The target is a NIPSNAP domain-containing protein from Pseudomonadota.

Target sequence: MIYELKKYTANPGKAEALKQRFQARTMPIFERLGIEVLHCWTEPGAPDAFYYLTRFPSAEARDAALQAFGADPEWKAAKAASETDGPLLAGQTTVALVPTEFSPHEKA

Starting nanobody, with both chains numbered sequentially rather than by an antibody scheme: QVQLVESGGGLVRTGGSLRLSCAASGSLFGDLTHKWYRQAPGLQREWIATIFDDGEVDYASSVEGRFTGSRENEETVYLYLNNLEPEDTAVYYCEVFDSGTGKSYWGQGTQVTVSS

Here is the predicted structure of the unmutated complex.
Amino acid sequence: MIYELKKYTANPGKAEALKQRFQARTMPIFERLGIEVLHCWTEPGAPDAFYYLTRFPSAEARDAALQAFGADPEWKAAKAASETDGPLLAGQTTVALVPTEFSPHEKA
Amino acid sequence: QVQLVESGGGLVRTGGSLRLSCAASGSLFGDLTHKWYRQAPGLQREWIATIFDDGEVDYASSVEGRFTGSRENEETVYLYLNNLEPEDTAVYYCEVFDSGTGKSYWGQGTQVTVSS
Repeated sequence: MIYELKKYTANPGKAEALKQRFQARTMPIFERLGIEVLHCWTEPGAPDAFYYLTRFPSAEARDAALQAFGADPEWKAAKAASETDGPLLAGQTTVALVPTEFSPHEKA
Repeated sequence: QVQLVESGGGLVRTGGSLRLSCAASGSLFGDLTHKWYRQAPGLQREWIATIFDDGEVDYASSVEGRFTGSRENEETVYLYLNNLEPEDTAVYYCEVFDSGTGKSYWGQGTQVTVSS
């Protein structure tokens, strides 16, 4: 199992649109493509920040699933429709993670 | 202090190609996201591509299939402009977002002119 923590930073004024797109479009498309979202968070004191955790069986499975997501026609249409006035994201960061032996739930 | 330098603009005939580059330097602290915009005379600035820290690229529909973005390293990205048309004539700008500071920085732009 590998995990991927993403942090999205929204452009000014775009934080709610970003979260709404994620809930309404991104998550259902992830589910259809077999991308498991474990949790989503906001950060107190940082209203433009949005985090989510995904899990994949392997690095190869992650690469294939994310490539399928980026090429997905439904996602491309949703992204284009939401970004007629420019991108919602100012930027993102990605951290790949593996569980430790002492993780309280899933172990390496 | 942060500096962004765009380069690679110029005059090219319809159907031609150019490579633009954007190099960021200075006091940068986090992962960088680069964006390309363009502005033709008398028009609003238009977003055309985002190059994320991991090298993934998003494109505006107006340029998808013709323009290709790539990341050379943490500070430098390219935008390859292919099959250029006169409507692509604009000043092309780079913006970089530093995740460490939460701030964006802009370059001065590079002129692209496509002749008939």

Every structure and binding outcome here comes from computation, not from experiment.

## Val57Pro

Val57, in the binder's CDR2, has no lasting contact with the target. What does a rigid proline do there?

Prediction: Binding is about the same. Proline makes no lasting contact either, which probably explains the indifference, and the starting design stays.

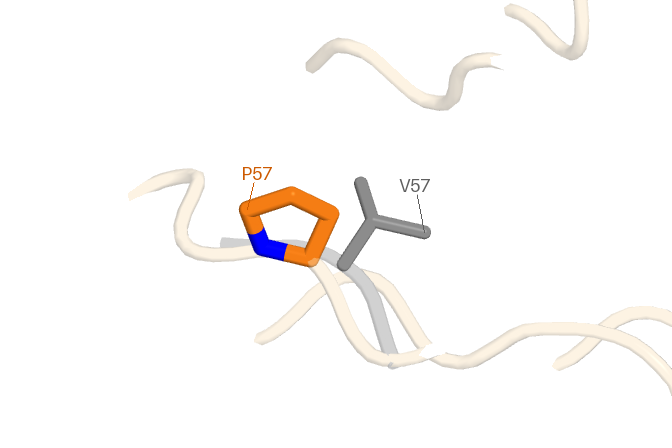
Val57Pro, with the old side chain gray and the new one orange; target residues, blue in these close-ups, are too distant to appear. In every panel, a dashed line is a polar contact in that particular model; the text goes by what most predictions agree on, which may be fewer bonds.

## Phe97Ser

The binder's Phe97, in CDR3, rests against the target's Thr9, Ala90 and Gly91. How does a small, polar serine compare?

Prediction: The variant is a poorer predicted binder, and its position on the target becomes uncertain. Serine likely cannot cover the strand surface that the ring did. Phe97 stays.

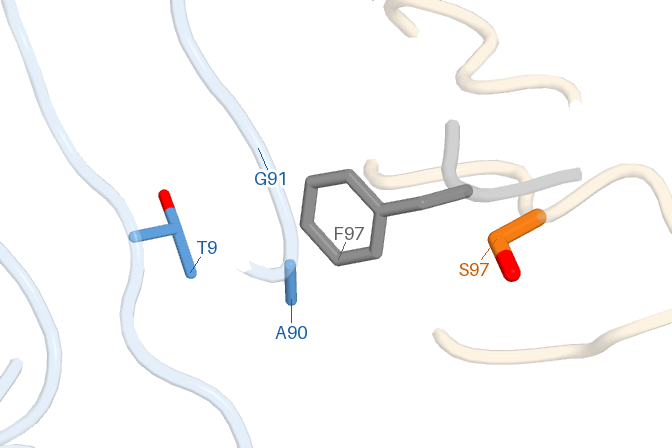
Phe97Ser beside the target's Thr9, Ala90 and Gly91.

## Ser99Ala

Also in CDR3, Ser99 just grazes the target's Thr93. What happens when alanine removes its hydroxyl?

Prediction: Predicted affinity hardly moves. Alanine brushes the target's Lys7 and Thr93, and the hydroxyl seems to contribute little. The edit is not kept.

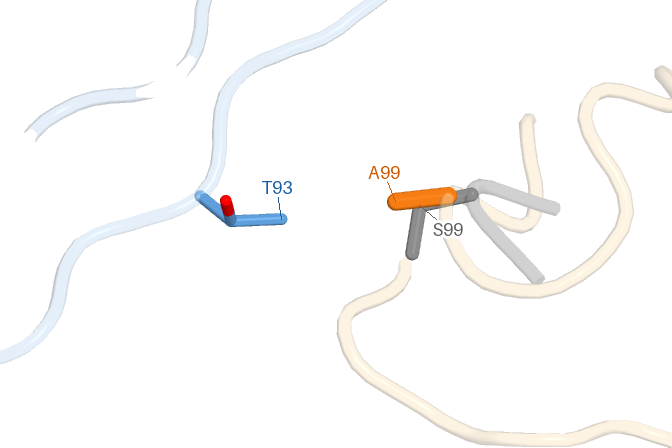
Ser99Ala near the target's Thr93.

## Thr33Ser

Thr33, in CDR1, sits against the target's Gly91. What comes of trimming its methyl group?

Prediction: Predicted affinity rises, making this the best design so far. Serine only skims the target's Ala90, Gly91 and Gln92, but its neighbors shift. The binder's Lys35 trades contact with the target's Pro87 and a hydrogen bond to the Ala90 backbone for a bond to Asn11. The binder's Phe52 and Asp53 reach the target's Gly91 and Thr93, respectively. A smaller side chain may let these residues settle against the strand.

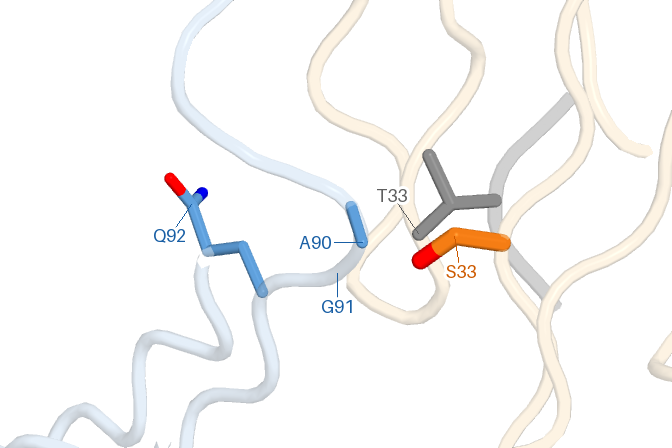
Thr33Ser alongside the target's Ala90, Gly91 and Gln92.

## Gly100Arg

Gly100, in CDR3, has no regular partner on the target. How does a long, positively charged arginine fare in its place?

Prediction: The variant is predicted to bind more tightly, and Arg100 joins Ser33 in the best design so far. Arginine itself finds no regular partner. Elsewhere, the binder's Ser33 gains a hydrogen bond to the target's Ala90 backbone, Asp54 meets the target's Thr93, and Ser99 meets its Thr9, while the binder's Phe97 leaves Gly91. The benefit may be indirect, perhaps because replacing a flexible glycine restricts the loop.

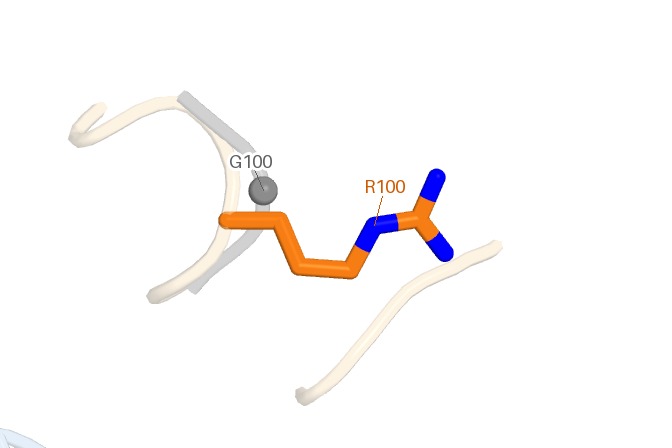
Gly100Arg, with no target residue near enough to show.

## Asp31Gln

The CDR1 residue Asp31 lies against the target's Thr93. Does a longer, uncharged glutamine make a difference?

Prediction: The variant scores about level with the best design so far and is set aside. Glutamine keeps the contact with Thr93, suggesting that it does not depend on a negative charge.

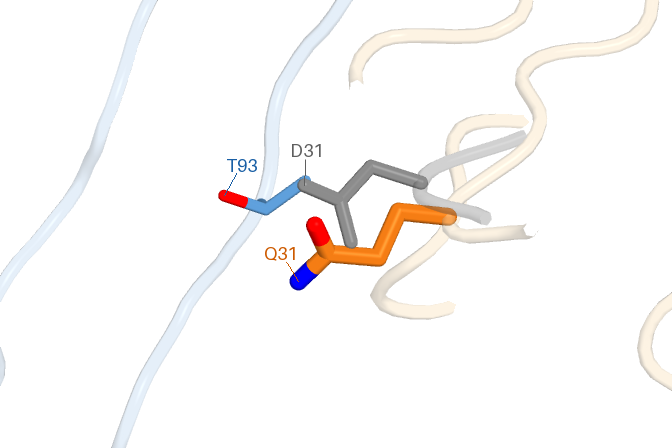
Asp31Gln next to the target's Thr93.

## Ser33Thr

The binder's Ser33 now hydrogen-bonds to the target's Ala90 backbone. What does restoring threonine do with Arg100 present?

Prediction: Predicted affinity falls sharply, so serine stays. Threonine presses on the target's Gly91 and bonds to the Gln92 backbone instead. The binder's Lys35, Phe52 and Asp53 lose the very contacts they gained with serine. Both comparisons suggest that the extra methyl hinders the fit of the surrounding residues.

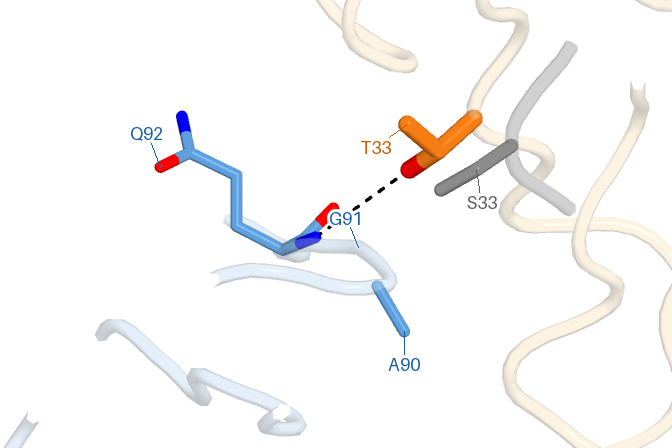
Ser33Thr with the target's Ala90, Gly91 and Gln92.

## Asp31Tyr

Back in CDR1, Asp31 still touches the target's Thr93. What about a large, aromatic tyrosine?

Prediction: This variant scores below the best design so far and is dropped. Tyrosine makes no lasting contact, the binder's Lys35 comes off the target's Ala90, and its Phe97 exchanges the target's Thr9 for Pro12. Since glutamine is tolerated, the ring's bulk is a likelier cause than the lost charge.

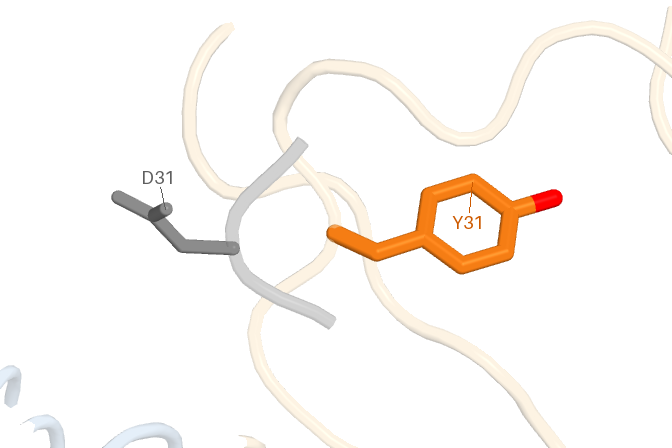
Asp31Tyr, with the previous binder overlaid on the new pose and no target residue in range.

## Asp54Ser

Asp54, in CDR2, hydrogen-bonds to the target's Gln92 and Thr94 and nestles against both, as well as Thr93. How does the shorter serine perform?

Prediction: It is a much poorer predicted binder, and Asp54 stays. Serine has no dependable contact with the strand. Although it is polar, its hydroxyl probably lacks the reach and geometry of a carboxylate, which can accept several hydrogen bonds at once.

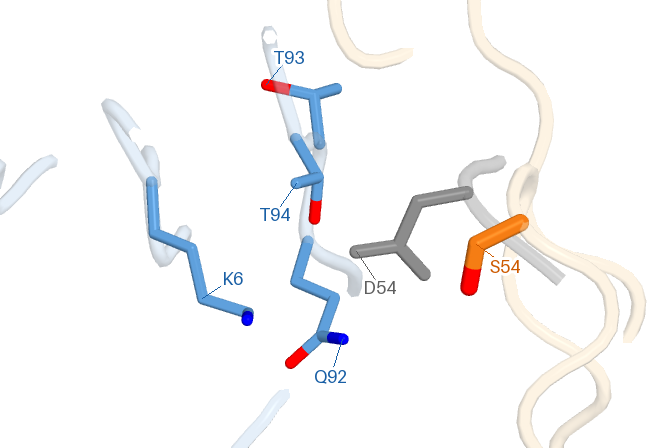
Asp54Ser among the target's Lys6, Gln92, Thr93 and Thr94.

## Asp58Met

Asp58, also in CDR2, forms a salt bridge with Lys79 on a target helix, while sitting near the target's similarly charged Glu83. What follows from a neutral, hydrophobic methionine?

Prediction: The variant is predicted to bind far more weakly and is discarded. The nanobody docks differently, with methionine against the target's Leu66, Phe69 and Gly70. The salt bridge likely helps set the binder's orientation, outweighing any repulsion from Glu83.

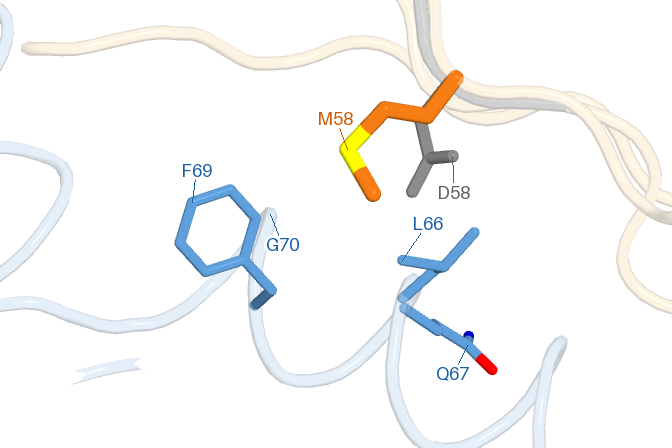
Asp58Met near the target's Leu66, Gln67, Phe69 and Gly70, with the previous binder overlaid on the new pose.

## Asp54Ile

The binder's Asp54 bonds to the target's Gln92 and Thr94 and touches Thr93. What does a branched, nonpolar isoleucine make of this spot?

Prediction: Predicted affinity falls, though less steeply than with serine, and aspartate remains. Isoleucine leans on Thr94, but its side chain cannot hydrogen-bond. That contact, along with a new bond from the binder's Asp53 to the target's Thr94 backbone, may partly offset the loss.

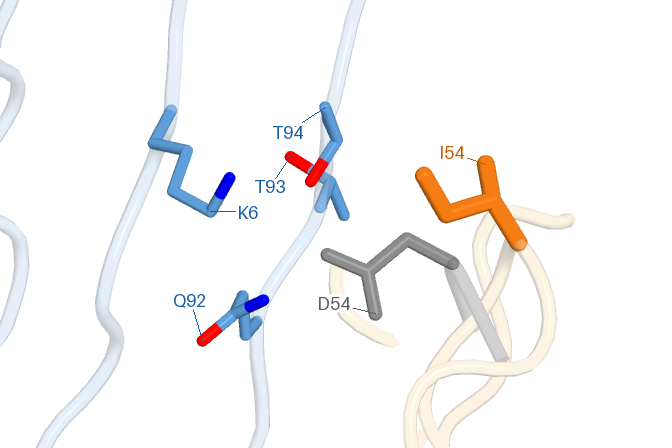
Asp54Ile amid the target's Lys6, Gln92, Thr93 and Thr94.

## Ser99Gly

In the best design so far, CDR3's Ser99 rests on the target's Thr9. What if glycine removes the side chain altogether?

Prediction: The variant is a better predicted binder, so Gly99 is carried forward with Ser33 and Arg100. Glycine only grazes the target's Lys7. The binder's Phe97 regains the target's Gly91, while its Ser33 gives up the bond to Ala90. Extra room or backbone freedom may help the ring seat itself, a benefit that alanine did not bring to the starting design.

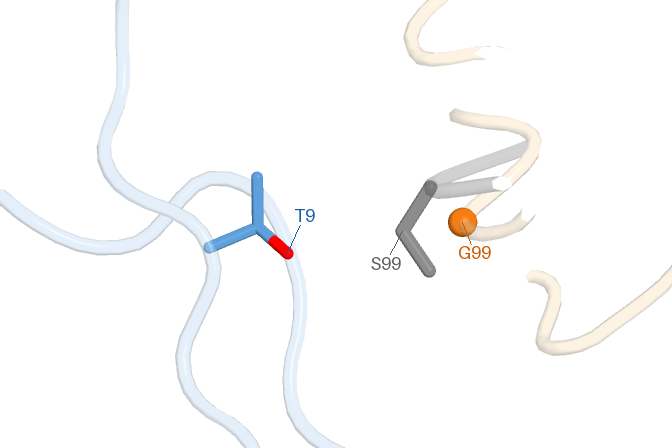
Ser99Gly beside the target's Thr9.

## Gly102Asn

Further along CDR3, Gly102 makes no consistent contact with the target. What does asparagine's polar amide do here?

Prediction: Predicted affinity is essentially unchanged. Asparagine brushes the target's Thr9, apparently too lightly to matter, and the glycine is retained.

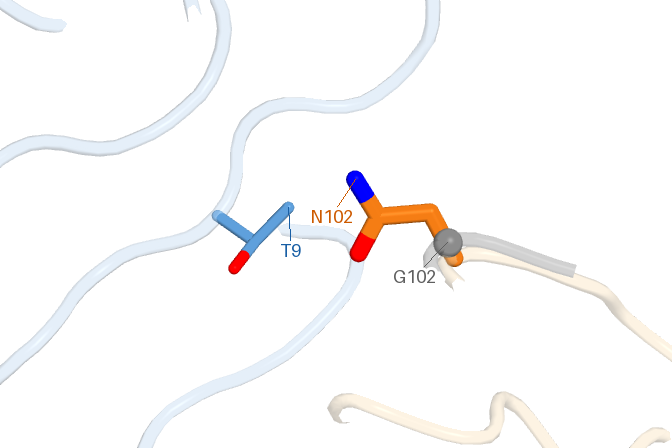
Gly102Asn near the target's Thr9.

## Asp54Trp

In CDR2, Asp54 still touches and hydrogen-bonds to the target's Gln92 and Thr94. How does tryptophan, the largest side chain, compare?

Prediction: The variant scores far below the best design so far, and no reliable docking arrangement emerges. Tryptophan removes the carboxylate and may also crowd the strand. Aspartate stays, as its polar contacts seem hard to replace with either a smaller or a bulkier group.

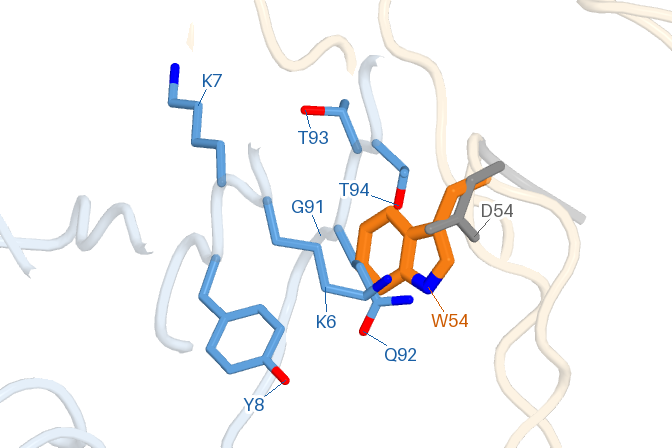
Asp54Trp laid onto the earlier design's pose, with the target's Lys6, Lys7, Tyr8 and Gly91 through Thr94.

## Phe29Ser

Phe29 belongs to CDR1 and has no sustained contact with the target. What is the effect of swapping its ring for serine?

Prediction: The two designs score about the same, and the edit is not adopted. Serine also stays clear of the target, so this position probably adds little to the interface.

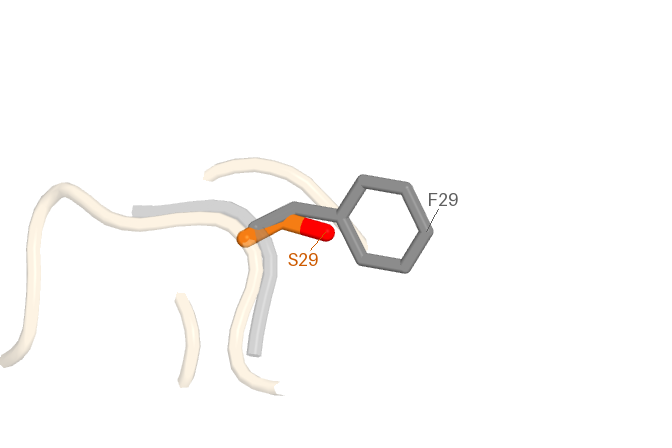
Phe29Ser, with no target residue close enough to draw.

## Phe52Ile

The ring of Phe52, in CDR2, lies across the target's Leu89, Gly91 and Gln92. How does isoleucine, also hydrophobic but branched, fare?

Prediction: Predicted affinity falls a long way, and Phe52 is kept. The binder takes up another pose, in which isoleucine merely grazes the target's Lys79. A broad, flat ring probably suits the surface around a glycine, where no side chain shields the backbone.

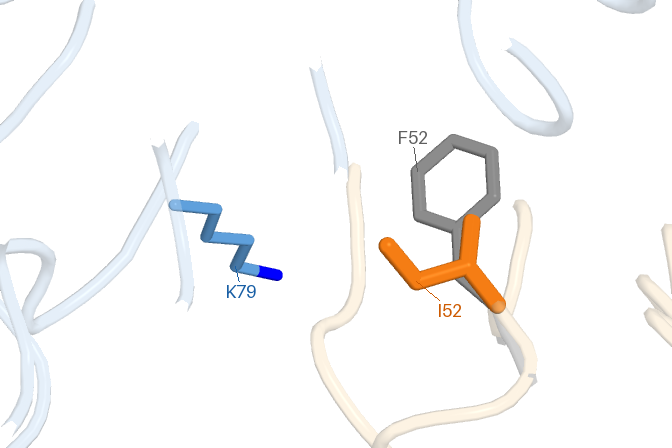
Phe52Ile near the target's Lys79, with the previous binder overlaid on the new pose.

## Phe97Leu

CDR3's Phe97 covers the target's Thr9, Ala90 and Gly91. What happens with leucine, which is hydrophobic without being aromatic?

Prediction: The variant is predicted to bind more weakly, so the ring stays. Leucine makes only glancing contact with Ala90. Together with the serine result, this suggests that the position needs the ring's reach and area as well as its hydrophobicity.

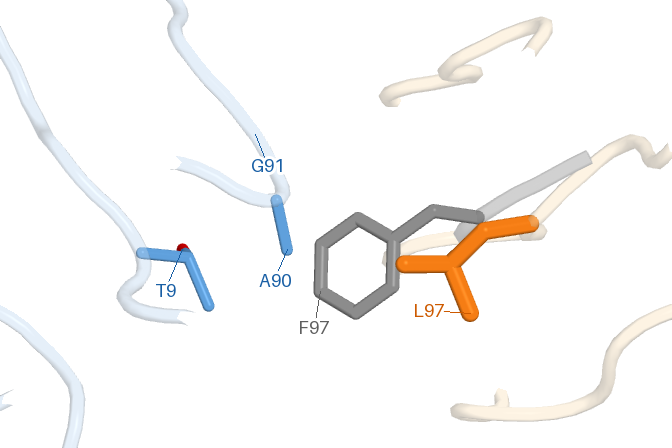
Phe97Leu with the target's Thr9, Ala90 and Gly91.

## Gly99Arg

The binder's Gly99 lightly touches the target's Lys7. Arginine already occupies the next position in CDR3, so what does another do here?

Prediction: This is a far poorer predicted binder, and Gly99 remains. Arginine reaches the target's Thr9 but brings its positive charge close to Lys7. The binder's Phe97 also loses its hold on the target's Thr9, Ala90 and Gly91. Repulsion and crowding are both plausible causes, and this variant cannot separate them.

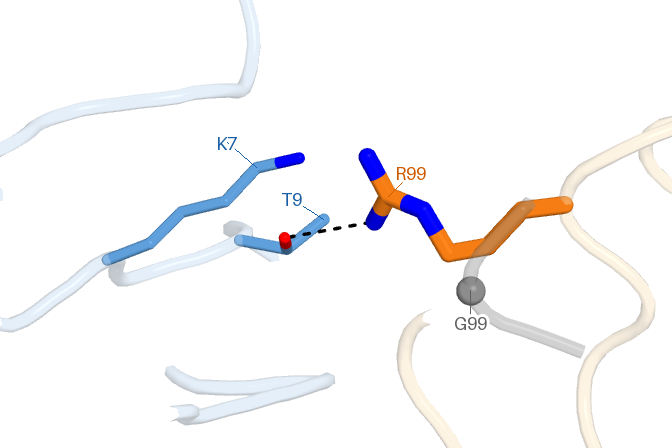
Gly99Arg by the target's Lys7 and Thr9, with the previous binder overlaid on the new pose.

## Glu56Met

Glu56, in CDR2, hydrogen-bonds to the target's Gln92. How does methionine, similar in length but nonpolar, compare?

Prediction: The variant scores below the best design so far and is not kept. Methionine only skims Gln92, so the lost hydrogen bond is the likely cost.

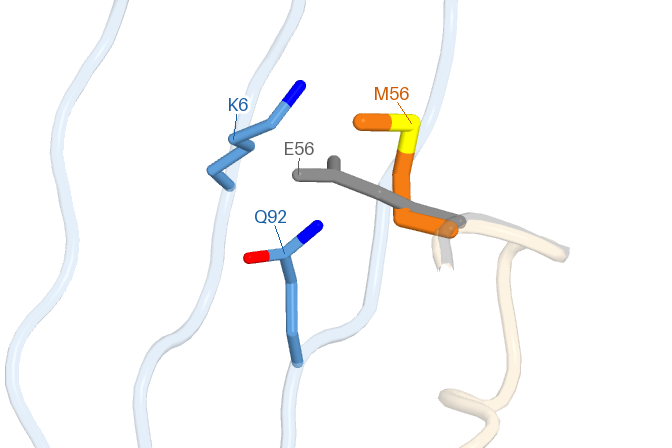
Glu56Met near the target's Lys6 and Gln92.

## What the predictions favor

The best design overall carries Thr33Ser, Ser99Gly and Gly100Arg. It is a far better predicted binder than the starting nanobody, and its interface is modelled with confidence.

Final sequence: QVQLVESGGGLVRTGGSLRLSCAASGSLFGDLSHKWYRQAPGLQREWIATIFDDGEVDYASSVEGRFTGSRENEETVYLYLNNLEPEDTAVYYCEVFDGRTGKSYWGQGTQVTVSS

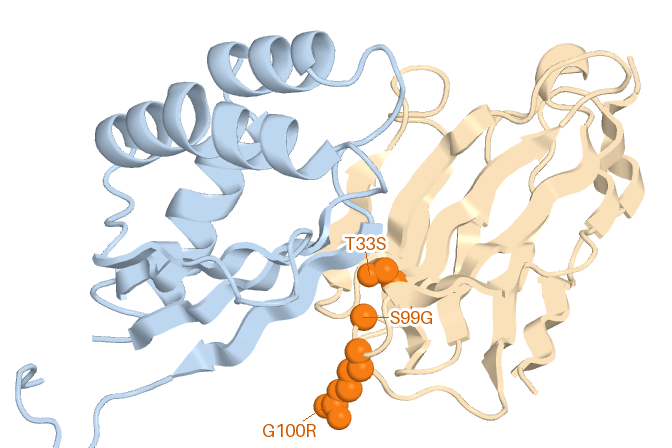
The final complex, with the target pale blue, the binder pale orange and the side chains that differ from the start as orange spheres.

The modelled interface centers on the target's strand from Ala90 to Thr94. The predictions favor aromatic rings around its Gly91: the binder's Phe52 extends to the target's Leu89 and Gln92, and Phe97 to Ala90 and Thr9. Aliphatic replacements fall short at both positions.

Further along, the target's Gln92 and Thr94 favor hydrogen-bond acceptors, supplied by the binder's Asp54 and Glu56. The target's Lys79 favors an acidic partner, the binder's Asp58. The binder's Asp53 also bonds backbone to backbone with the target's Gln92, Lys35 bonds to its Asn11, and framework Trp47 rests on its Pro87, though no variant tests those binder positions.

Next to the main contacts, small residues do best: serine at binder position 33 and glycine at 99. Arg100 helps without a lasting contact of its own, and position 31 accepts aspartate or glutamine. The predictions argue against a bulky ring at 31, an extra methyl at 33, a large positive side chain facing the target's Lys7, and trading the acidic residues at binder positions 54, 56 and 58 for hydrophobic ones.